Binding a strand on the surface of a DUF5335 family protein

The surface covered by this binder centres on an exposed beta strand of a DUF5335 family protein from an Ignavibacteria bacterium. The strand offers backbone hydrogen bonds and several nonpolar or aromatic side chains, with a polar loop at one end and charged residues near the other. All structures and effects described here are computed, and none has been confirmed by experiment.

The target sequence is: MTRQVIPENEWIVFFHNFTKANRDKIVTIEVFNDQKEKIDEVTNLPLKEVNISNTDKENSIAQVIAGLTSSVSHFIDKTREIVLEKTDNDNPRTLYINSETGRGAIVHFHSLSE

The starting binder, a miniprotein of 94 residues, is: SLRKDIELLLLTGGRRYHIRFRPGEPVEIEALDAPAPAELLSPDRAVLRRPDATVTARRDGDNLVVDIVRADGSRTRITLDSNDPAARRATLRL

The predicted pose of the binder on its target:
Amino acid sequence: MTRQVIPENEWIVFFHNFTKANRDKIVTIEVFNDQKEKIDEVTNLPLKEVNISNTDKENSIAQVIAGLTSSVSHFIDKTREIVLEKTDNDNPRTLYINSETGRGAIVHFHSLSE
Amino acid sequence: SLRKDIELLLLTGGRRYHIRFRPGEPVEIEALDAPAPAELLSPDRAVLRRPDATVTARRDGDNLVVDIVRADGSRTRITLDSNDPAARRATLRL
Repeated sequence: MTRQVIPENEWIVFFHNFTKANRDKIVTIEVFNDQKEKIDEVTNLPLKEVNISNTDKENSIAQVIAGLTSSVSHFIDKTREIVLEKTDNDNPRTLYINSETGRGAIVHFHSLSE
Repeated sequence: SLRKDIELLLLTGGRRYHIRFRPGEPVEIEALDAPAPAELLSPDRAVLRRPDATVTARRDGDNLVVDIVRADGSRTRITLDSNDPAARRATLRL
């Protein structure tokens, strides 16, 4: 298992490539508030897109979208840190999107035997 | 000729909301627990405001788009496509 912190100047390109490589993989998304309490959960939906609007650090907004034609999107304001954990097979295991205020999202990939 | 209605039962923040999208009619939000009035801003946009959350429903072409903005600033967006049979009578628990 490897853990990679994604440099801020790479976030837009990283999310673009990550989306292309992982679209339709089944995910569970947990969303946490500033007290690290889970406030939303989306289970067993295909990943549709992850993106970030990075006009400046204070206005960076990450978005995680799951579904097909109908979808659910979660927005993480003031994104500060993006961390990717991979399996030994170089497949995504967990994507962390952390905000400045402590809230965030955790995207769990269902790691089945591939 | 068949209407592609959407009826959404949304459960969030310990509260239930009934949200309706009917082609040619204004979008609707109804709080099923503890009455709170919805405001119709236009035929395509309704808002229901509470101290803990604001729920906005809007028509975007064939889509019902529901935004939930919570007091802590977190935001969730639900998009239901009226052409999707699963969206016609949907229940979503957040």

At the outset, R75, R77 and T79 in the binder's seventh strand pair through their backbones with target F75, S73 and S71. Binder R70 and R75 form salt bridges with target D40 and D77, respectively, while binder D81 and D84 meet the target loop at T69 and S70. Each variant is compared with the parent sequence, meaning the best design up to that point, and all mutations are in the binder.

The first mutation is S to Y at position 74, where the serine in the pairing strand only grazes target I39 and R103. Predicted binding after this mutation is stronger, and Y74 joins the parent sequence. The tyrosine lies against target V31, I39, D40 and R103 and hydrogen bonds to target D40 and H74. Binder R70 trades its salt bridge for a hydrogen bond to the backbone of target I39. A large ring with a polar tip probably suits this partly nonpolar, partly charged patch.

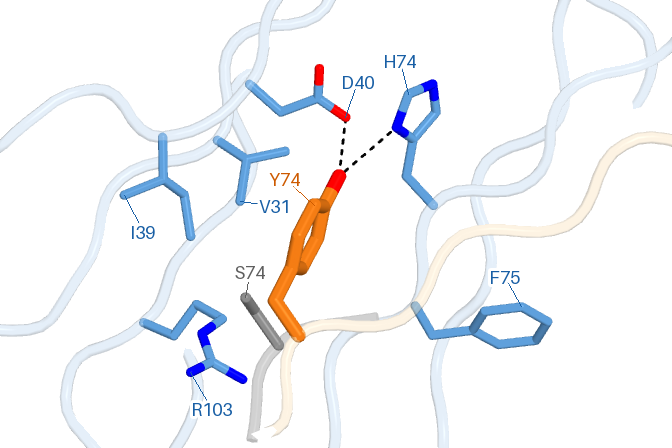
S to Y at position 74, with the old side chain gray, the new one orange, and target V31, I39, D40, H74, F75 and R103 blue. These views use one predicted model apiece and draw its polar contacts as dashes; the text follows the consensus of the predictions, so the two can differ.

T to Y at position 79 alters the residue paired with target S71. Provided this tyrosine is present, the binder's hold is expected to loosen greatly, so T79 stays. No reliable arrangement of the complex emerges, and the contacts cannot say why. The ring may be too bulky here.

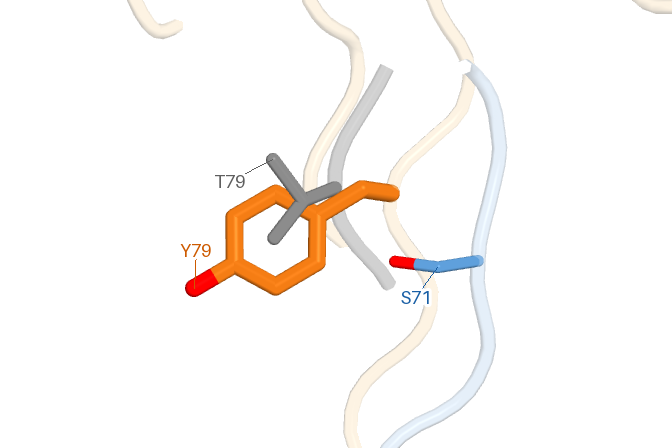
T to Y at position 79, beside target S71.

S replaces a much longer residue in R to S at position 77, where the arginine pairs with target S73 and leans on target F75. With this mutation, predicted binding goes down, and R77 is retained. Serine preserves the backbone bond but no longer rests on target F75, suggesting that the arginine side chain adds something beyond strand pairing.

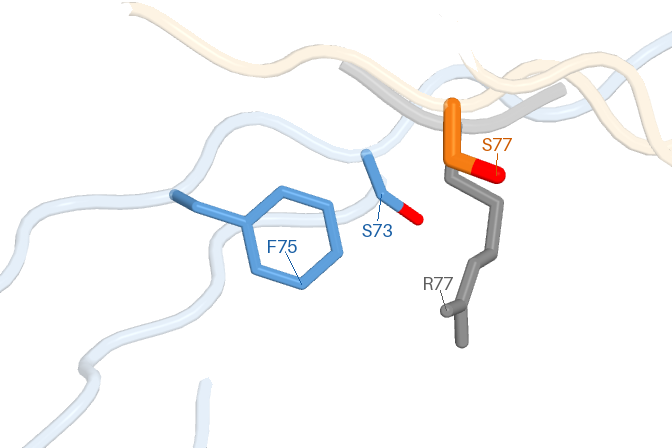
R to S at position 77, with target S73 and F75.

One variant combines Y to H at position 74, I to K at position 78, T to E at position 79 and A to L at position 87. The tyrosine covers the patch around target I39 and the threonine pairs with target S71, while the isoleucine skims target S70 to V72 and the alanine target T69. Modelled binding strength seems far lower than for the parent sequence, which stands. The complex has no dependable geometry, and no single mutation can be blamed.

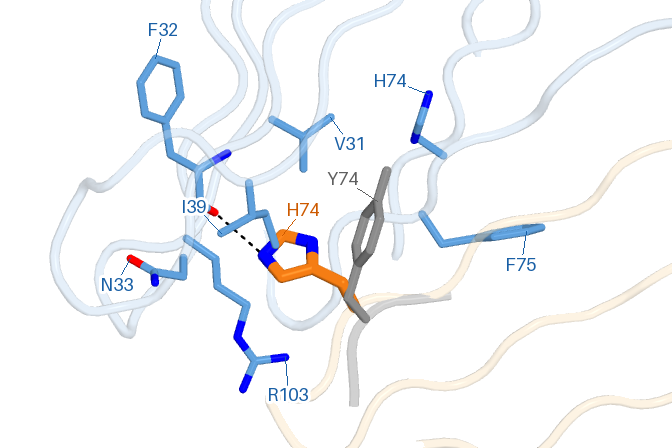
Y to H at position 74, near target V31, I39, H74 and R103.

I to L at position 78 reshapes a strand residue in light contact with target S70, S71 and V72. In prediction this variant looks like a better binder than the parent sequence, and L78 is carried forward. Leucine settles against target V72, while binder D81 and D84 gain hydrogen bonds to the target loop. Moving the branch point away from the backbone may give a closer nonpolar fit.

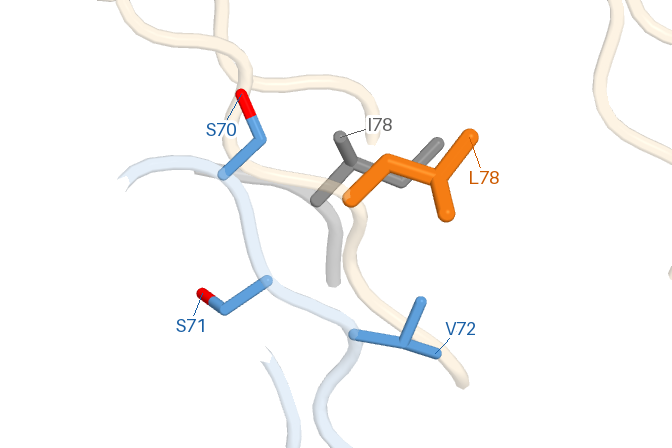
I to L at position 78, with target S70, S71 and V72.

R to Q at position 75, T to S at position 76, R to V at position 77 and A to I at position 87 come together. Both arginines rest on target F75, and binder R75 bridges to target D77; the threonine and alanine make only glancing contact. Following these mutations, the target is predicted to be bound far worse, and they are dropped. The binder cannot be placed with confidence, although losing the arginines is a plausible contributor.

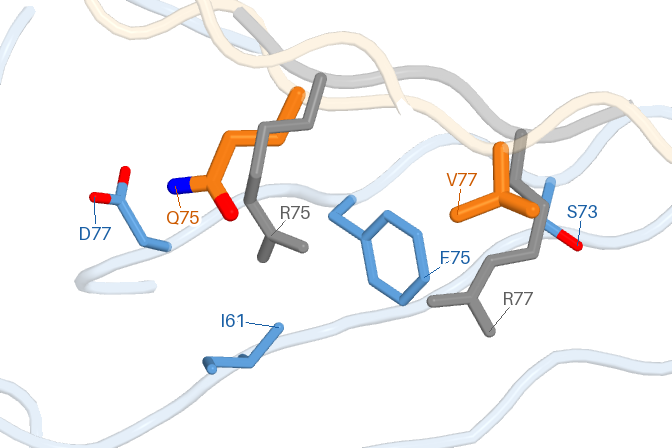
R to Q at position 75 and R to V at position 77, with target I61, S73, F75 and D77.

Another variant carries R to Q at position 70, D to N at position 72, T to S at position 76 and L to F at position 78. In that order, the original residues bond to the backbone of target I39, bridge to target R103, brush the target strand and rest on target V72. Computed binding after these mutations is much weaker, and the parent sequence stands. Binder Q70 has no lasting contact, N72 moves to target N33, and Y74 leaves target R103. Binder F78 still reaches target V72, so the lost polar interactions may matter more.

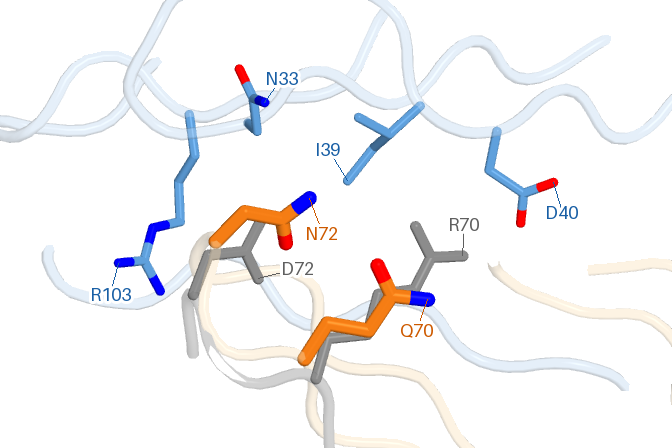
D to N at position 72 and R to Q at position 70, with target N33, I39, D40 and R103.

G to H at position 73, R to M at position 75, D to N at position 84 and L to R at position 94 are made jointly. Binder R75 bridges to target D77 and binder D84 bonds to target T69 and S70, whereas the glycine and leucine hardly meet the target. Provided these mutations are present, the modelled hold loosens sharply, and none is kept. Methionine preserves contact with target F75 but cannot form the salt bridge, and asparagine gives up the loop bonds. A new bridge from binder R94 to target D40 apparently fails to compensate.

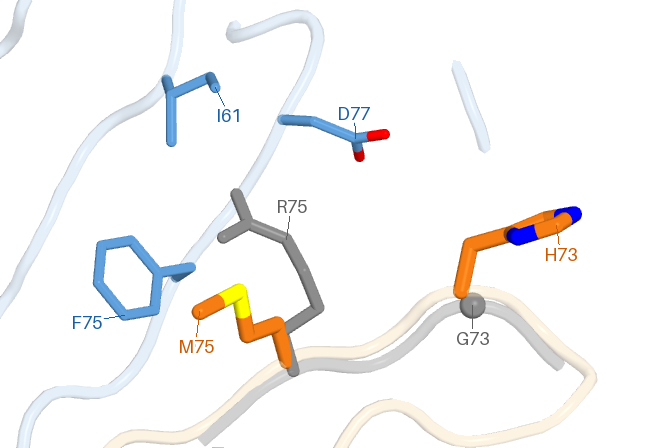
R to M at position 75 and G to H at position 73, with target I61, F75 and D77.

The next set is D to F at position 72, Y to A at position 74, R to Y at position 75 and L to E at position 80. The first three original residues engage target R103, the patch around I39, and F75 and D77, while the leucine grazes target S70. With this set, predicted binding goes down steeply, and the parent sequence is unchanged. No trustworthy complex results, perhaps because neighbouring anchors vanish together.

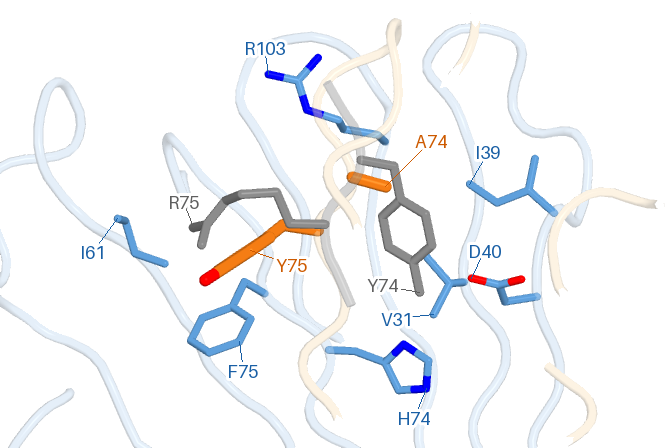
Y to A at position 74 and R to Y at position 75, with target V31, I39, D40, F75 and R103.

R to E at position 3, K to R at position 4 and L to P at position 41 fall in loops, and accompany V to T at position 69 in the sixth strand. None of these sites contacts the target consistently. Computed binding strength seems higher than for the parent sequence, and all four are adopted. The new residues also make no lasting contact, so the interface does not explain the gain.

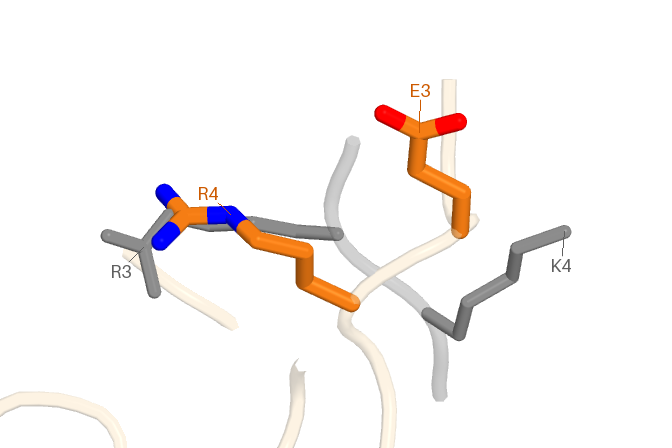
R to E at position 3 and K to R at position 4, with no target residue close enough to draw.

R to Q at position 88 removes a charge from a loop residue with no regular partner on the target. The modelled variant looks like neither a better nor a worse binder, and R88 remains. Glutamine finds no partner either, which is consistent with a neutral result.

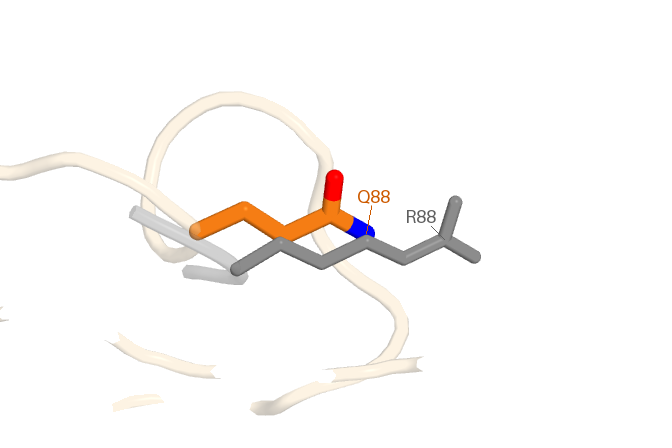
R to Q at position 88, with no target residue nearby.

Y to H at position 74 returns with R to F at position 77, L to F at position 80 and D to E at position 81. The tyrosine occupies the patch around target I39, the arginine lies on target F75, the leucine skims target S70, and the aspartate holds target T69 and S70. Following these mutations, the target is expected to be bound far worse, and they are discarded. The binder's placement is uncertain, leaving their separate effects unresolved.

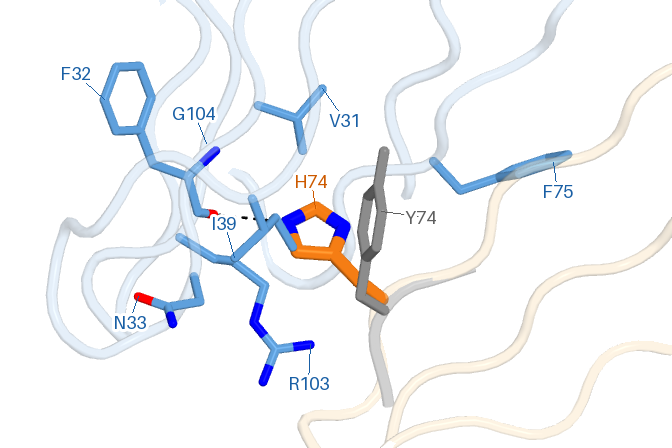
Y to H at position 74, near target V31, I39, F75 and R103.

A further variant has R to Y at position 70, D to N at position 72, T to L at position 76 and L to F at position 78. Binder R70, D72 and L78 engage target I39, R103 and V72, respectively, and the threonine lightly meets the target strand. Predicted binding after these mutations is much weaker, so the parent sequence stands. Binder L76 and F78 lie against target H74 and V72, but the bonds to target I39 and R103 disappear. Nonpolar contact seems a poor substitute for them.

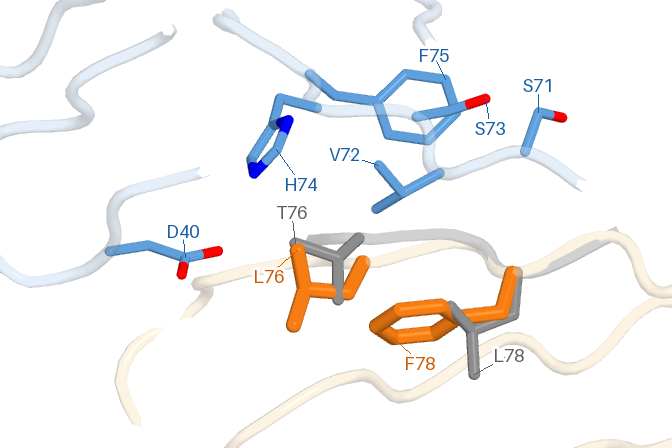
T to L at position 76 and L to F at position 78, with target D40 and S71 to F75.

A to V at position 46 enlarges a residue of the fourth strand that has no stable target contact. With the valine present, the binder's hold is predicted to stay about the same, and the parent sequence keeps alanine. Valine likewise remains outside the interface.

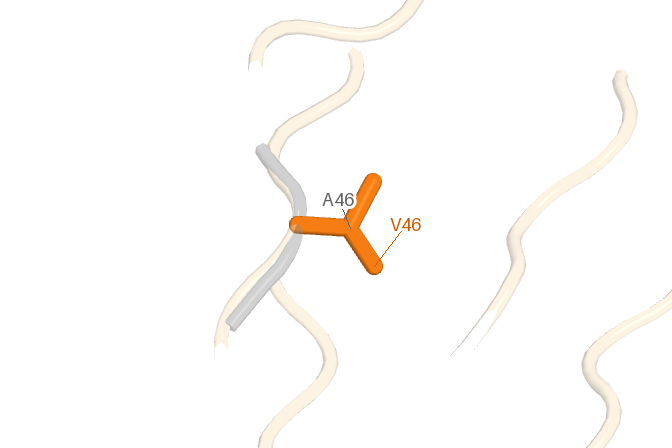
A to V at position 46, with no target residue in range.

D to W at position 72, R to Q at position 77, L to H at position 80 and A to H at position 87 are combined. The aspartate bridges to target R103, the arginine rests on target F75, and the other two brush target S70. With these mutations, computed binding goes down markedly, and none is retained. Tryptophan spreads over target N33, I39 and R103, and the histidines hydrogen bond to the target loop. However, the salt bridges to target R103 and D77 are lost and glutamine leaves target F75, which probably outweighs those additions.

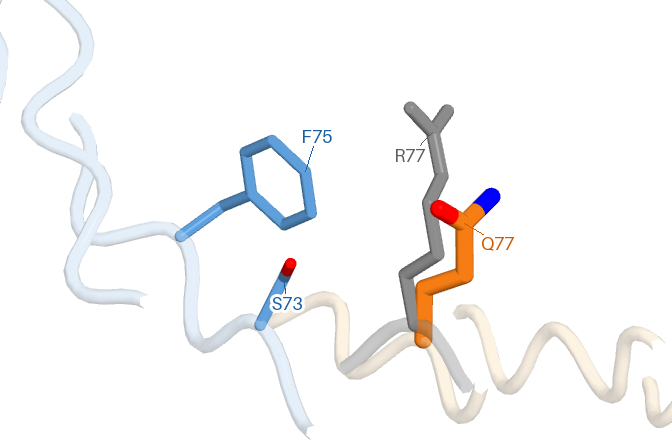
R to Q at position 77, with target S73 and F75.

Y to F at position 74 accompanies L to A at position 78, L to A at position 80 and A to E at position 87. Binder Y74 bonds to target D40 and H74, binder L78 covers target V72, and the others graze target S70. Predicted binding strength seems far lower than for the parent sequence, which is kept. Phenylalanine still lies on target V31 and I39 but lacks the hydrogen-bonding hydroxyl, and binder A78 scarcely reaches target V72. Either loss may contribute, as may the broken salt bridge to target R103, despite a new bond from the glutamate to target S70.

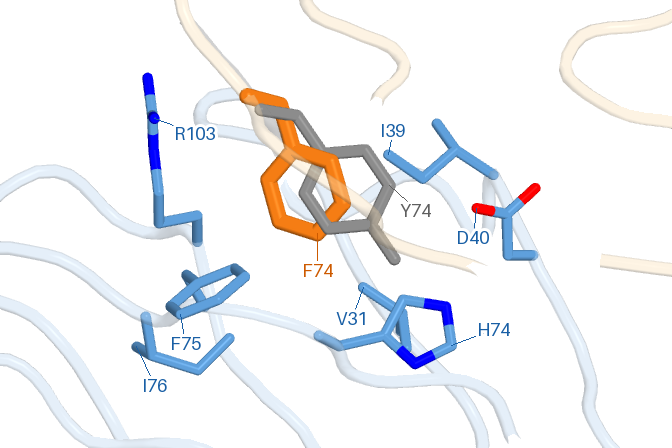
Y to F at position 74, with target V31, I39, D40, H74, I76 and R103.

R to Y at position 77 puts a ring where arginine pairs with target S73 and lies along target F75. In prediction this variant looks like a far worse binder, and R77 stays. There is no reliable structure to interpret. Since serine also falls short here, the site may prefer arginine's combination of length, flexibility and charge.

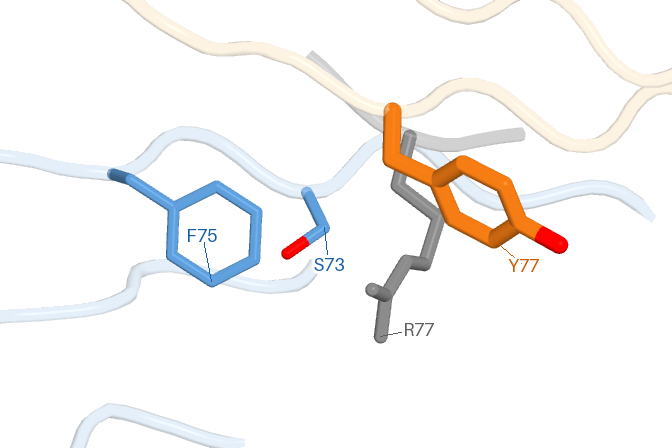
R to Y at position 77, with target S73 and F75.

D to S at position 5, in a loop, joins the strand mutations L to R at position 9, L to Q at position 11 and A to V at position 46. None of the original residues has a persistent target contact. Following these mutations, the target is predicted to be bound better than by the parent sequence, and all are kept. The replacements also lie outside the interface, so contacts offer no explanation. Valine alone is about neutral, which points to the other mutations or to the combination.

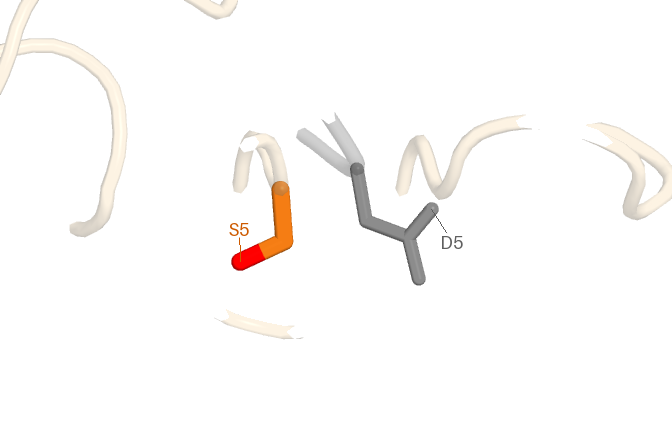
D to S at position 5, with no target residue close enough to draw.

This last variant is the best design overall, with a confidently modelled interface and far better predicted binding than the starting binder. It carries Y74 and L78 at the interface, and E3, R4, S5, R9, Q11, P41, V46 and T69 elsewhere.

Its sequence is: SLERSIELRLQTGGRRYHIRFRPGEPVEIEALDAPAPAELPSPDRVVLRRPDATVTARRDGDNLVVDITRADGYRTRLTLDSNDPAARRATLRL

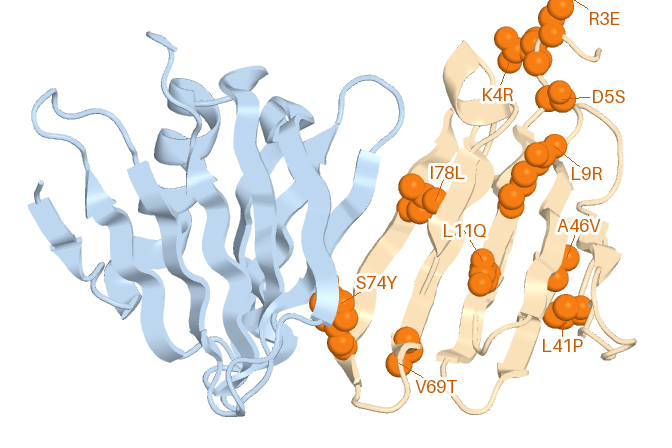
The whole final complex, with the target pale blue, the binder pale orange and side chains that differ from the start as orange spheres.

The predictions favor a binder strand that pairs through positions 75, 77 and 79 with target F75, S73 and S71. Single mutations give the clearest preferences: tyrosine at 74 for the mixed patch around target I39 and D40, arginine at 77 along target F75, leucine at 78 near target V72, and threonine over tyrosine at 79.

On the less direct evidence of combined mutations, they also favor keeping the polar contacts at either end. Binder R70 meets target I39 and D40, binder D72 and R75 complement the charges of target R103 and D77, and binder D81 and D84 hold the target loop at T69 and S70. Mutations away from the interface can help, for reasons the contacts do not reveal. The predictions argue against aromatic residues at binder positions 77 and 79, against shortening the side chain at 77, and against giving up established salt bridges and hydrogen bonds for extra bulk.